# Reshaping a minibinder for a VRR-NUC domain

The target was a VRR-NUC domain containing protein.

Target sequence: MRAARVDQNHEQVVTALRAAGATVQSLAGVGKGVPDLLVGYQGQTLLLEVKDGHKPPSKRALNEDQLRWHGNWNGGALAVVDSPDGALRILGVLK

Starting binder sequence: SEEEEDEMADKLIKYFGALMNLDKKSEKEKNKTYKELEKFIEEAEKRADTERVRIIAAAAKFLKKEMKIKMKRVKERRKKEKENQ

The predicted pose of the binder on its target:
């Protein structure tokens, strides 16, 4: 299932990360609550969950599968971002 | 089938965890995990008849690359520590 607004925000985040020098692999469609993006940057691997920051908090909440995945994850390097600038802050490119 | 794809997704999730905990594994365990990931990638590419499986295969390849980088960095750290003794 694909919504134009979700694709646009997701694509904007990916574009910003790649412009900053990161390698990005989308995990959209894998299911099982896995984060949206697998990101490599300067020898580190990051997992990013992308939410649309223009939506109200209830529309940006993690679903049940995502909550379970996030709650069980203990590997570090996992973040939720809601904008391209948010993703760049996670990389340390922006303040 | 959807069940087979779910199993592949579960294996991918396992490899995410293995990568993030690679420092806790022995060299033998790291090499075994790397070989298992290579076999998983080969299997996924043979079955890449859906978008989901193609994404899983691409993600596994990404993880393999990241795992190799981490394994190299661990070897360099241990070599440096030995030289400093």
């Amino acid at each position: 299932m694909r919504a134009a607004r979700v694709d646009q925000n997701h694509e904007q985040v990916v574009t910003a990360l790649r412009a900053a020098g990161a390698t990005v692999q989308s995990l959209a469609g894998v299911g099982k609550g896995v984060p949206d993006l697998l990101v490599g940057y300067q020898g580190q691997t990051l997992l990013l969950e992308v939410k649309d920051g223009h939506k109200p908090p209830s529309k940006r909440a993690l679903n049940e599968d995502q909550l379970r995945w996030h709650g069980n994850w203990n590997g570090g390097a996992l973040a939720v971002v809601d904008s391209p600038d948010g993703a760049l802050r996670i990389l340390g490119v922006l303040k | 089938s959807e069940e087979e794809e779910d199993e592949m997704a579960d294996k991918l999730i396992k490899y995410f965890g293995a990568l993030m905990n690679l420092d806790k594994k022995s060299e033998k365990e790291k090499n075994k995990t790397y070989k298992e990931l290579e076999k998983f990638i080969e299997e996924a590419e043979k079955r890449a008849d859906t978008e989901r499986v193609r994404i899983i295969a691409a993600a596994a390849k990404f993880l393999k690359k990241e795992m190799k980088i981490k394994m190299k960095r661990v070897k360099e750290r241990r070599k440096k520590e030995k030289e400093n003794q």

All structures and binding effects here came from computed models of the complex, and none was measured.

## The middle of helix 3 and its surroundings

The first round changed the binder's A to L at position 59, and predicted binding fell sharply. A59, on helix 3, had only grazed the target's Q25, L27 and L38. With leucine there, the model could no longer place the binder with confidence. Light contact can look like room to grow, but this spot was probably too tight for a larger side chain.

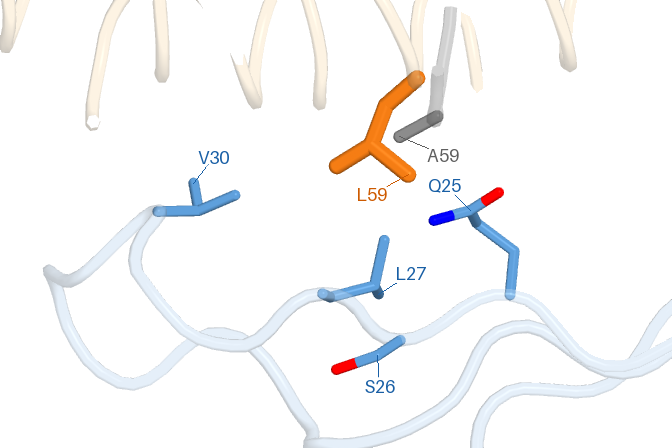
A to L at position 59 beside target Q25, S26, L27 and V30, with the old side chain gray, the new one orange and target residues blue. Here and below, any dashes link polar atoms that lie close in one sampled model; a bond that most other predictions lack is treated as absent in the text.

The next variant, A to T at position 59, showed far poorer predicted binding than the starting design. Again no reliable pose emerged. Threonine is smaller than leucine, but it branches close to the backbone and is less comfortable in a helix than alanine. Both results suggested that the approach to the target's L27 and L38 needed a very small residue.

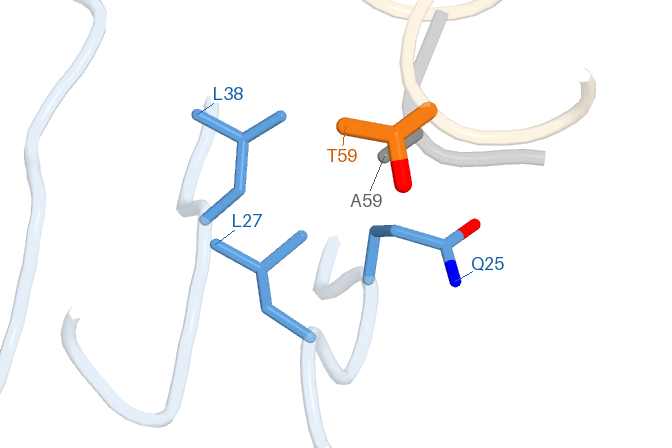
A to T at position 59, with target Q25, L27 and L38.

Round 3 combined D to P at position 10, L to F at position 12 and R to K at position 73, and the computed call was much weaker binding. On helix 1, D10 had formed a salt bridge with the target's K32, and L12 had rested against target V30. On helix 3, R73 had hydrogen bonded to the backbone of target G43. The variant had no dependable pose. Proline disrupts helices and was a natural suspect, though it was never tested alone, and the starting design stayed in place.

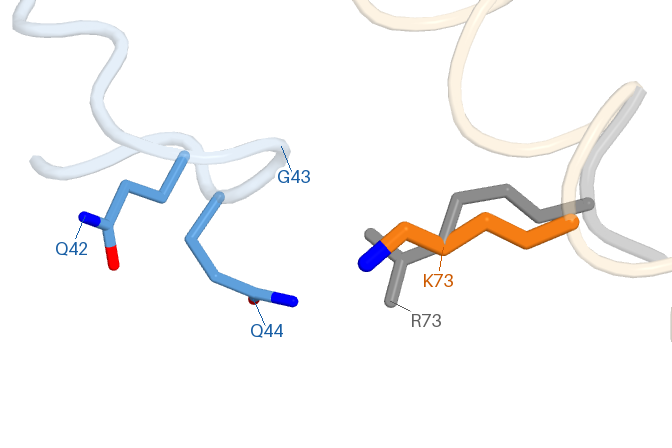
R to K at position 73, with the variant laid onto the earlier design's pose near target Q42, G43 and Q44.

## The hydrophobic patch and the polar rim

The F to I variant at position 16 was also built from the starting design, and it was predicted to be the stronger binder. F16, on helix 1, had spread across the target's L27, V34, L38, W69 and W73. Isoleucine touched a narrower patch made of L38, L47 and W73. Further along the helix, binder M20 picked up target L46 and G76, and binder N21 gained a hydrogen bond to the backbone of target G75. Binder I13 lost target W69, and binder E66 lost its hydrogen bond to target T45. The smaller side chain may have let the helix settle more snugly. This became the best design so far.

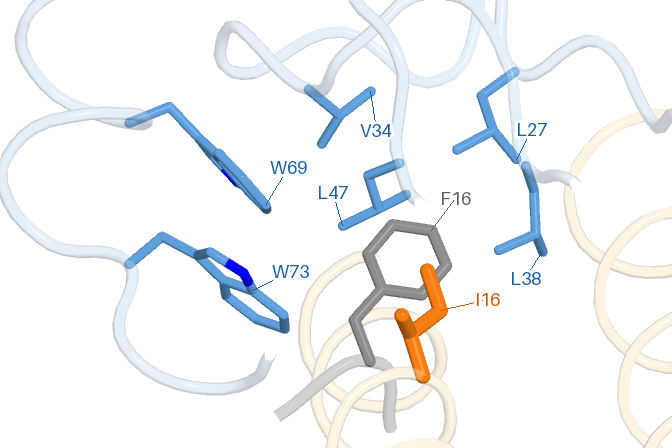
F to I at position 16, with target L27, V34, L38, L47, W69 and W73.

In round 5, the model's guess was that R to Q at position 73 left binding about unchanged. By now the arginine only brushed the target's Q42 and G43, and glutamine did the same. The positive charge seemed to contribute little, and the substitution was not kept.

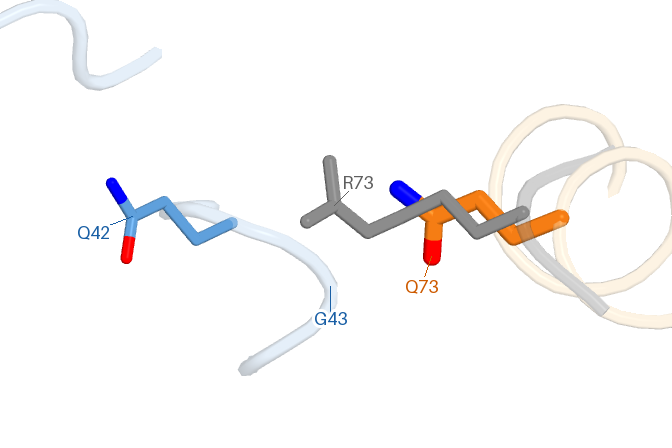
R to Q at position 73, with target Q42 and G43.

With D to E at position 10, I to A at position 16 and E to M at position 66, predicted binding dropped steeply. E10 made no lasting contact, although binder D6 took over the salt bridge to the target's K32. A16 gave up target L38 and L47 and scarcely reached W73. M66 lay against target G40 and G43, replacing a hydrogen bond to T23, and binder N21 lost its bond to target G75. Emptying the hydrophobic patch was a plausible cause, but the three effects could not be separated.

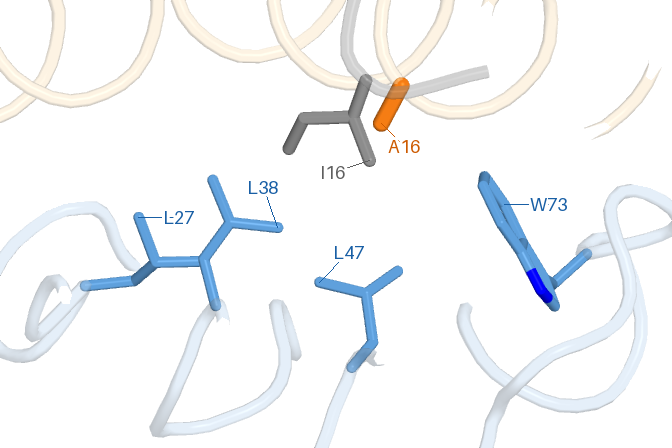
I to A at position 16, with target L27, L38, L47 and W73.

A variant with D to Y at position 10, L to M at position 63 and E to Q at position 66 showed much poorer modelled binding than the best design so far. Y10 leaned on the target's K32 while binder D6 supplied the salt bridge, and M63 touched target L38 as leucine had. Q66 lost the hydrogen bond to target T23 and only skimmed G40 and T45. Binder I16 also slipped off target L38, and the bond from binder N21 to target G75 disappeared. This round and the previous one both replaced E66, a hint that the glutamate mattered, though neither isolated it.

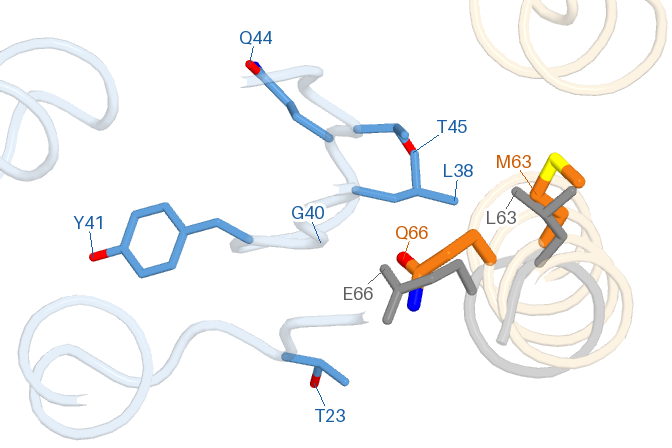
E to Q at position 66 and L to M at position 63, with target T23, L38, G40, Y41, Q44 and T45.

## Along the face of helix 1

For L to V at position 19, the computed call was improved binding over the best design so far. L19 had packed against the target's T45, whereas the shorter valine hardly met it. Meanwhile, binder E66 gained a hydrogen bond to T45 and binder K70 gained one to the backbone of target G43. Trimming a greasy side chain may have given these helix 3 residues better access to a polar edge of the target. V19 was carried forward.

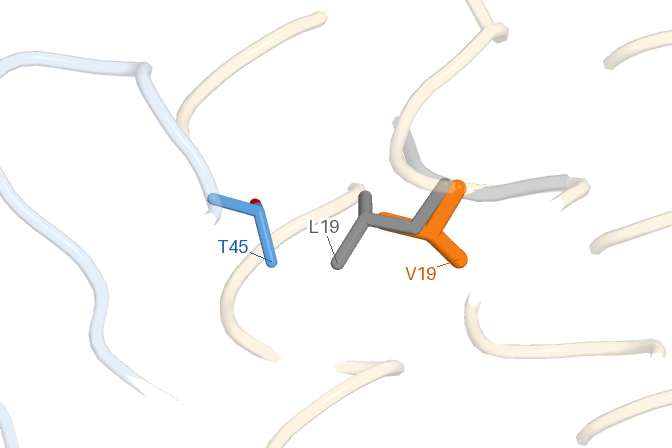
L to V at position 19, with target T45.

Round 9 built on that design with D to Q at position 10, I to V at position 16 and R to L at position 73, and was predicted to give the stronger binder. Q10 had no steady partner, and the salt bridge to the target's K32 passed to binder D6. V16 kept isoleucine's contacts with target L38, L47 and W73, while L73 sat loosely by target Q42 and G43. Binder I13 and M20 gained packing on target W69 and W73, respectively, although binder E66 and K70 lost hydrogen bonds to target T45. Better coverage of the tryptophans may have helped, but no single substitution could take the credit. All three entered the best design so far.

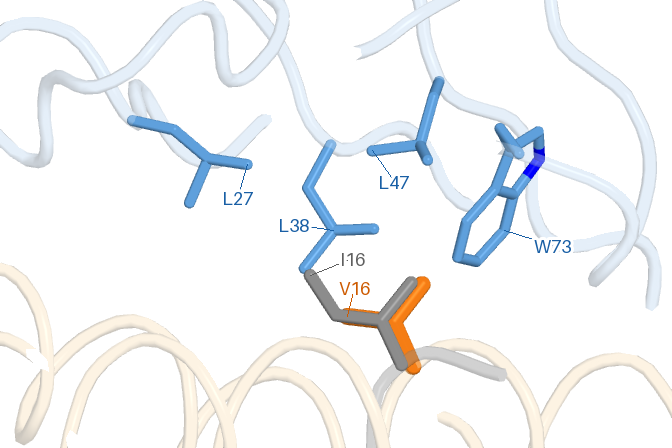
I to V at position 16, with target L27, L38, L47 and W73.

The model's estimate for L to R at position 12 was that it weakened binding severely. L12 had made only glancing contact with the target's L27, yet the arginine variant could not be placed reliably. A charged group was probably a poor neighbor for this nonpolar surface, or it may have unsettled the binder's own packing.

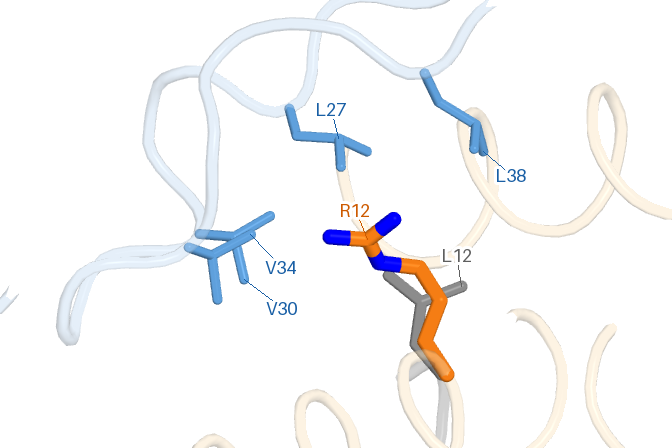
L to R at position 12, with the variant laid onto the earlier design's pose near target L27, V30, V34 and L38.

## The target's strands and flanking loops

When F was changed to L at position 62, predicted binding went down. F62, on helix 3, had lain across the target's strand residues T23, V24, Q25, L38 and V39. Leucine kept most of these but lost V39, and binder E66 lost its hydrogen bond to T23. New contacts, including a hydrogen bond from binder K65 to target T23, did not make up the difference. A broad, flat ring apparently suited the strand surface better, so F62 stayed.

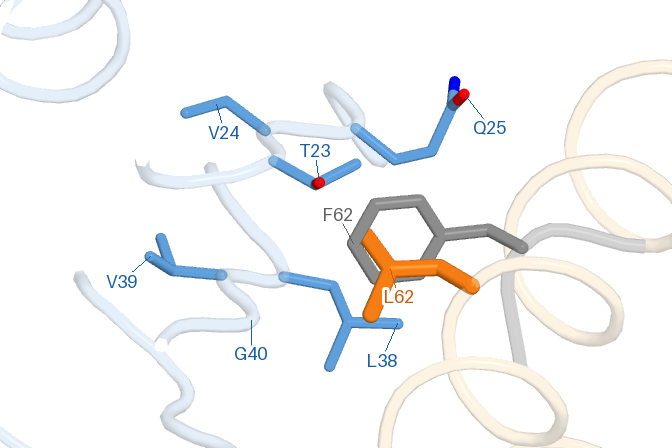
F to L at position 62, with target T23, V24, Q25, L38, V39 and G40.

The variant carrying D to H at position 6, V to L at position 16 and L to Y at position 63 showed far poorer computed binding. No trustworthy pose was found. Histidine removed the negative charge that had paired with the target's K32, and the other two substitutions added bulk where V16 and L63 had both met target L38. Crowding was possible, but the cause remained unresolved.

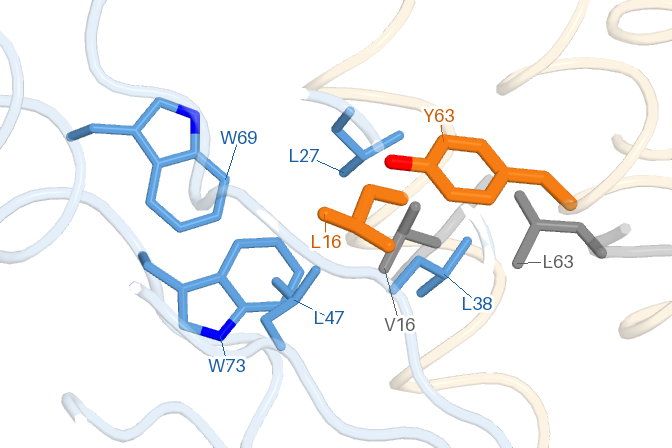
V to L at position 16 and L to Y at position 63, with target L27, L38, L47, W69 and W73.

Round 13 brought E to R at position 2, I to V at position 56 and K to R at position 70, and the predicted call was essentially unchanged binding. E2 and I56 had been on the fringes of the target's K32 and V30, respectively, and their replacements made no consistent contact. R70 kept lysine's packing on target G43 and added a hydrogen bond to its backbone. Exposed hydrogen bonds compete with water, which may explain the lack of a net gain. None of the three was kept.

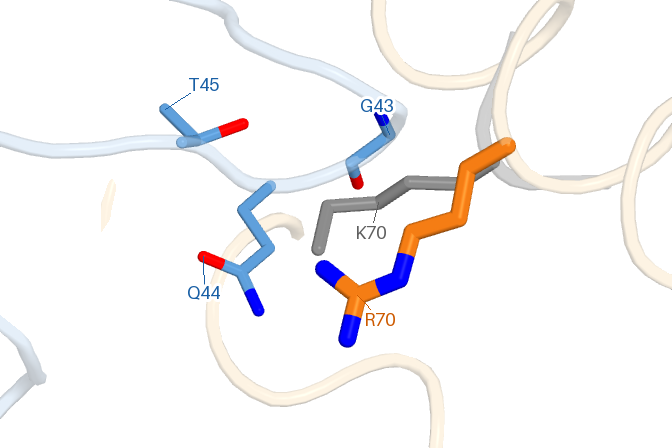
K to R at position 70, with target G43, Q44 and T45.

The D to E variant at position 6, built from the best design so far, was modelled as neither clearly stronger nor weaker. The longer glutamate still touched the target's K32 but no longer formed the salt bridge. That pairing seemed to be worth little on its own, and D6 remained.

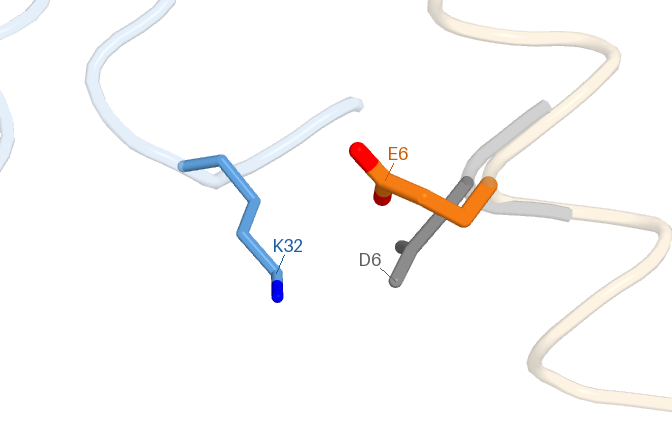
D to E at position 6, with target K32.

For L to F at position 12, this time alone, the model's guess was little change in binding. The ring packed against the target's L27 more fully than leucine had. However, binder I55 lost L27, and binder V16 lost target L38 and W73, so the new contact appeared to be a trade. Set beside the arginine result, this suggested that the position tolerated bulk better than charge. Leucine was retained.

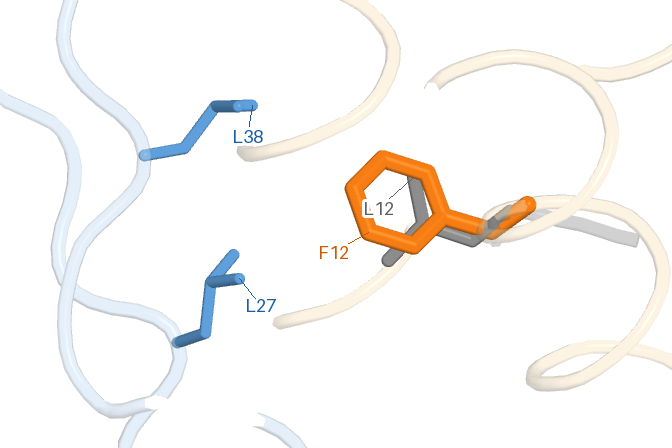
L to F at position 12, with target L27 and L38.

With V to I at position 16, predicted binding stayed about level, and valine was kept. Both side chains met the target's L38, L47 and W73. Their equivalence suggested that round 9 owed its gain more to the substitutions at positions 10 and 73, separately or together.

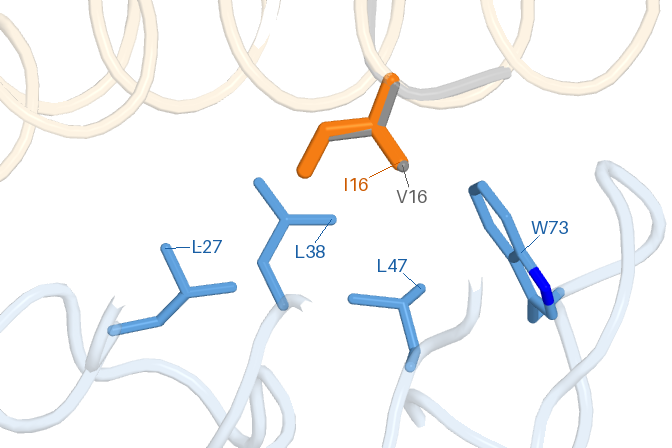
V to I at position 16, with target L27, L38, L47 and W73.

## What this target wants

The best design overall came from round 9 and differed from the start by Q10, V16, V19 and L73. Its predicted binding was far better than the starting design's, with a confidently modelled interface.

Final binder sequence: SEEEEDEMAQKLIKYVGAVMNLDKKSEKEKNKTYKELEKFIEEAEKRADTERVRIIAAAAKFLKKEMKIKMKLVKERRKKEKENQ

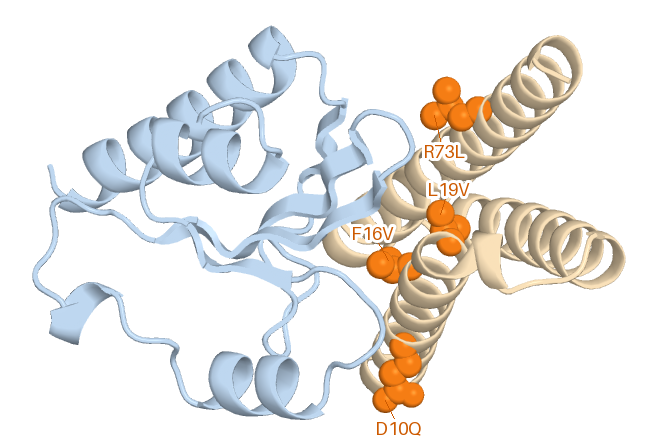
The whole final complex, with the target pale blue, the binder pale orange and side chains that differ from the start as orange spheres.

The predictions favored a hydrophobic face on helix 1, with binder I13, V16 and M20 covering the target's patch around V34, L38, L47, W69 and W73. Position 16 did best with compact, branched valine or isoleucine, and position 19 preferred valine to leucine. On helix 3, they favored tiny A59 and aromatic F62 over the target's strands, with binder L63 on target L38 and binder I55 on target L27.

Around this core, the best model had hydrogen bonds from binder N21, R52 and E66 to target G75, V30 and T23, respectively. Binder D6 paired with target K32, though that salt bridge appeared dispensable, and position 73 did not need a charge.

The predictions argued against enlarging position 59, putting arginine at 12 or trading the ring at 62 for leucine. Proline at 10, alanine or leucine at 16, and replacements for L63 or E66 appeared only in poorly faring combinations, so those warnings were less certain.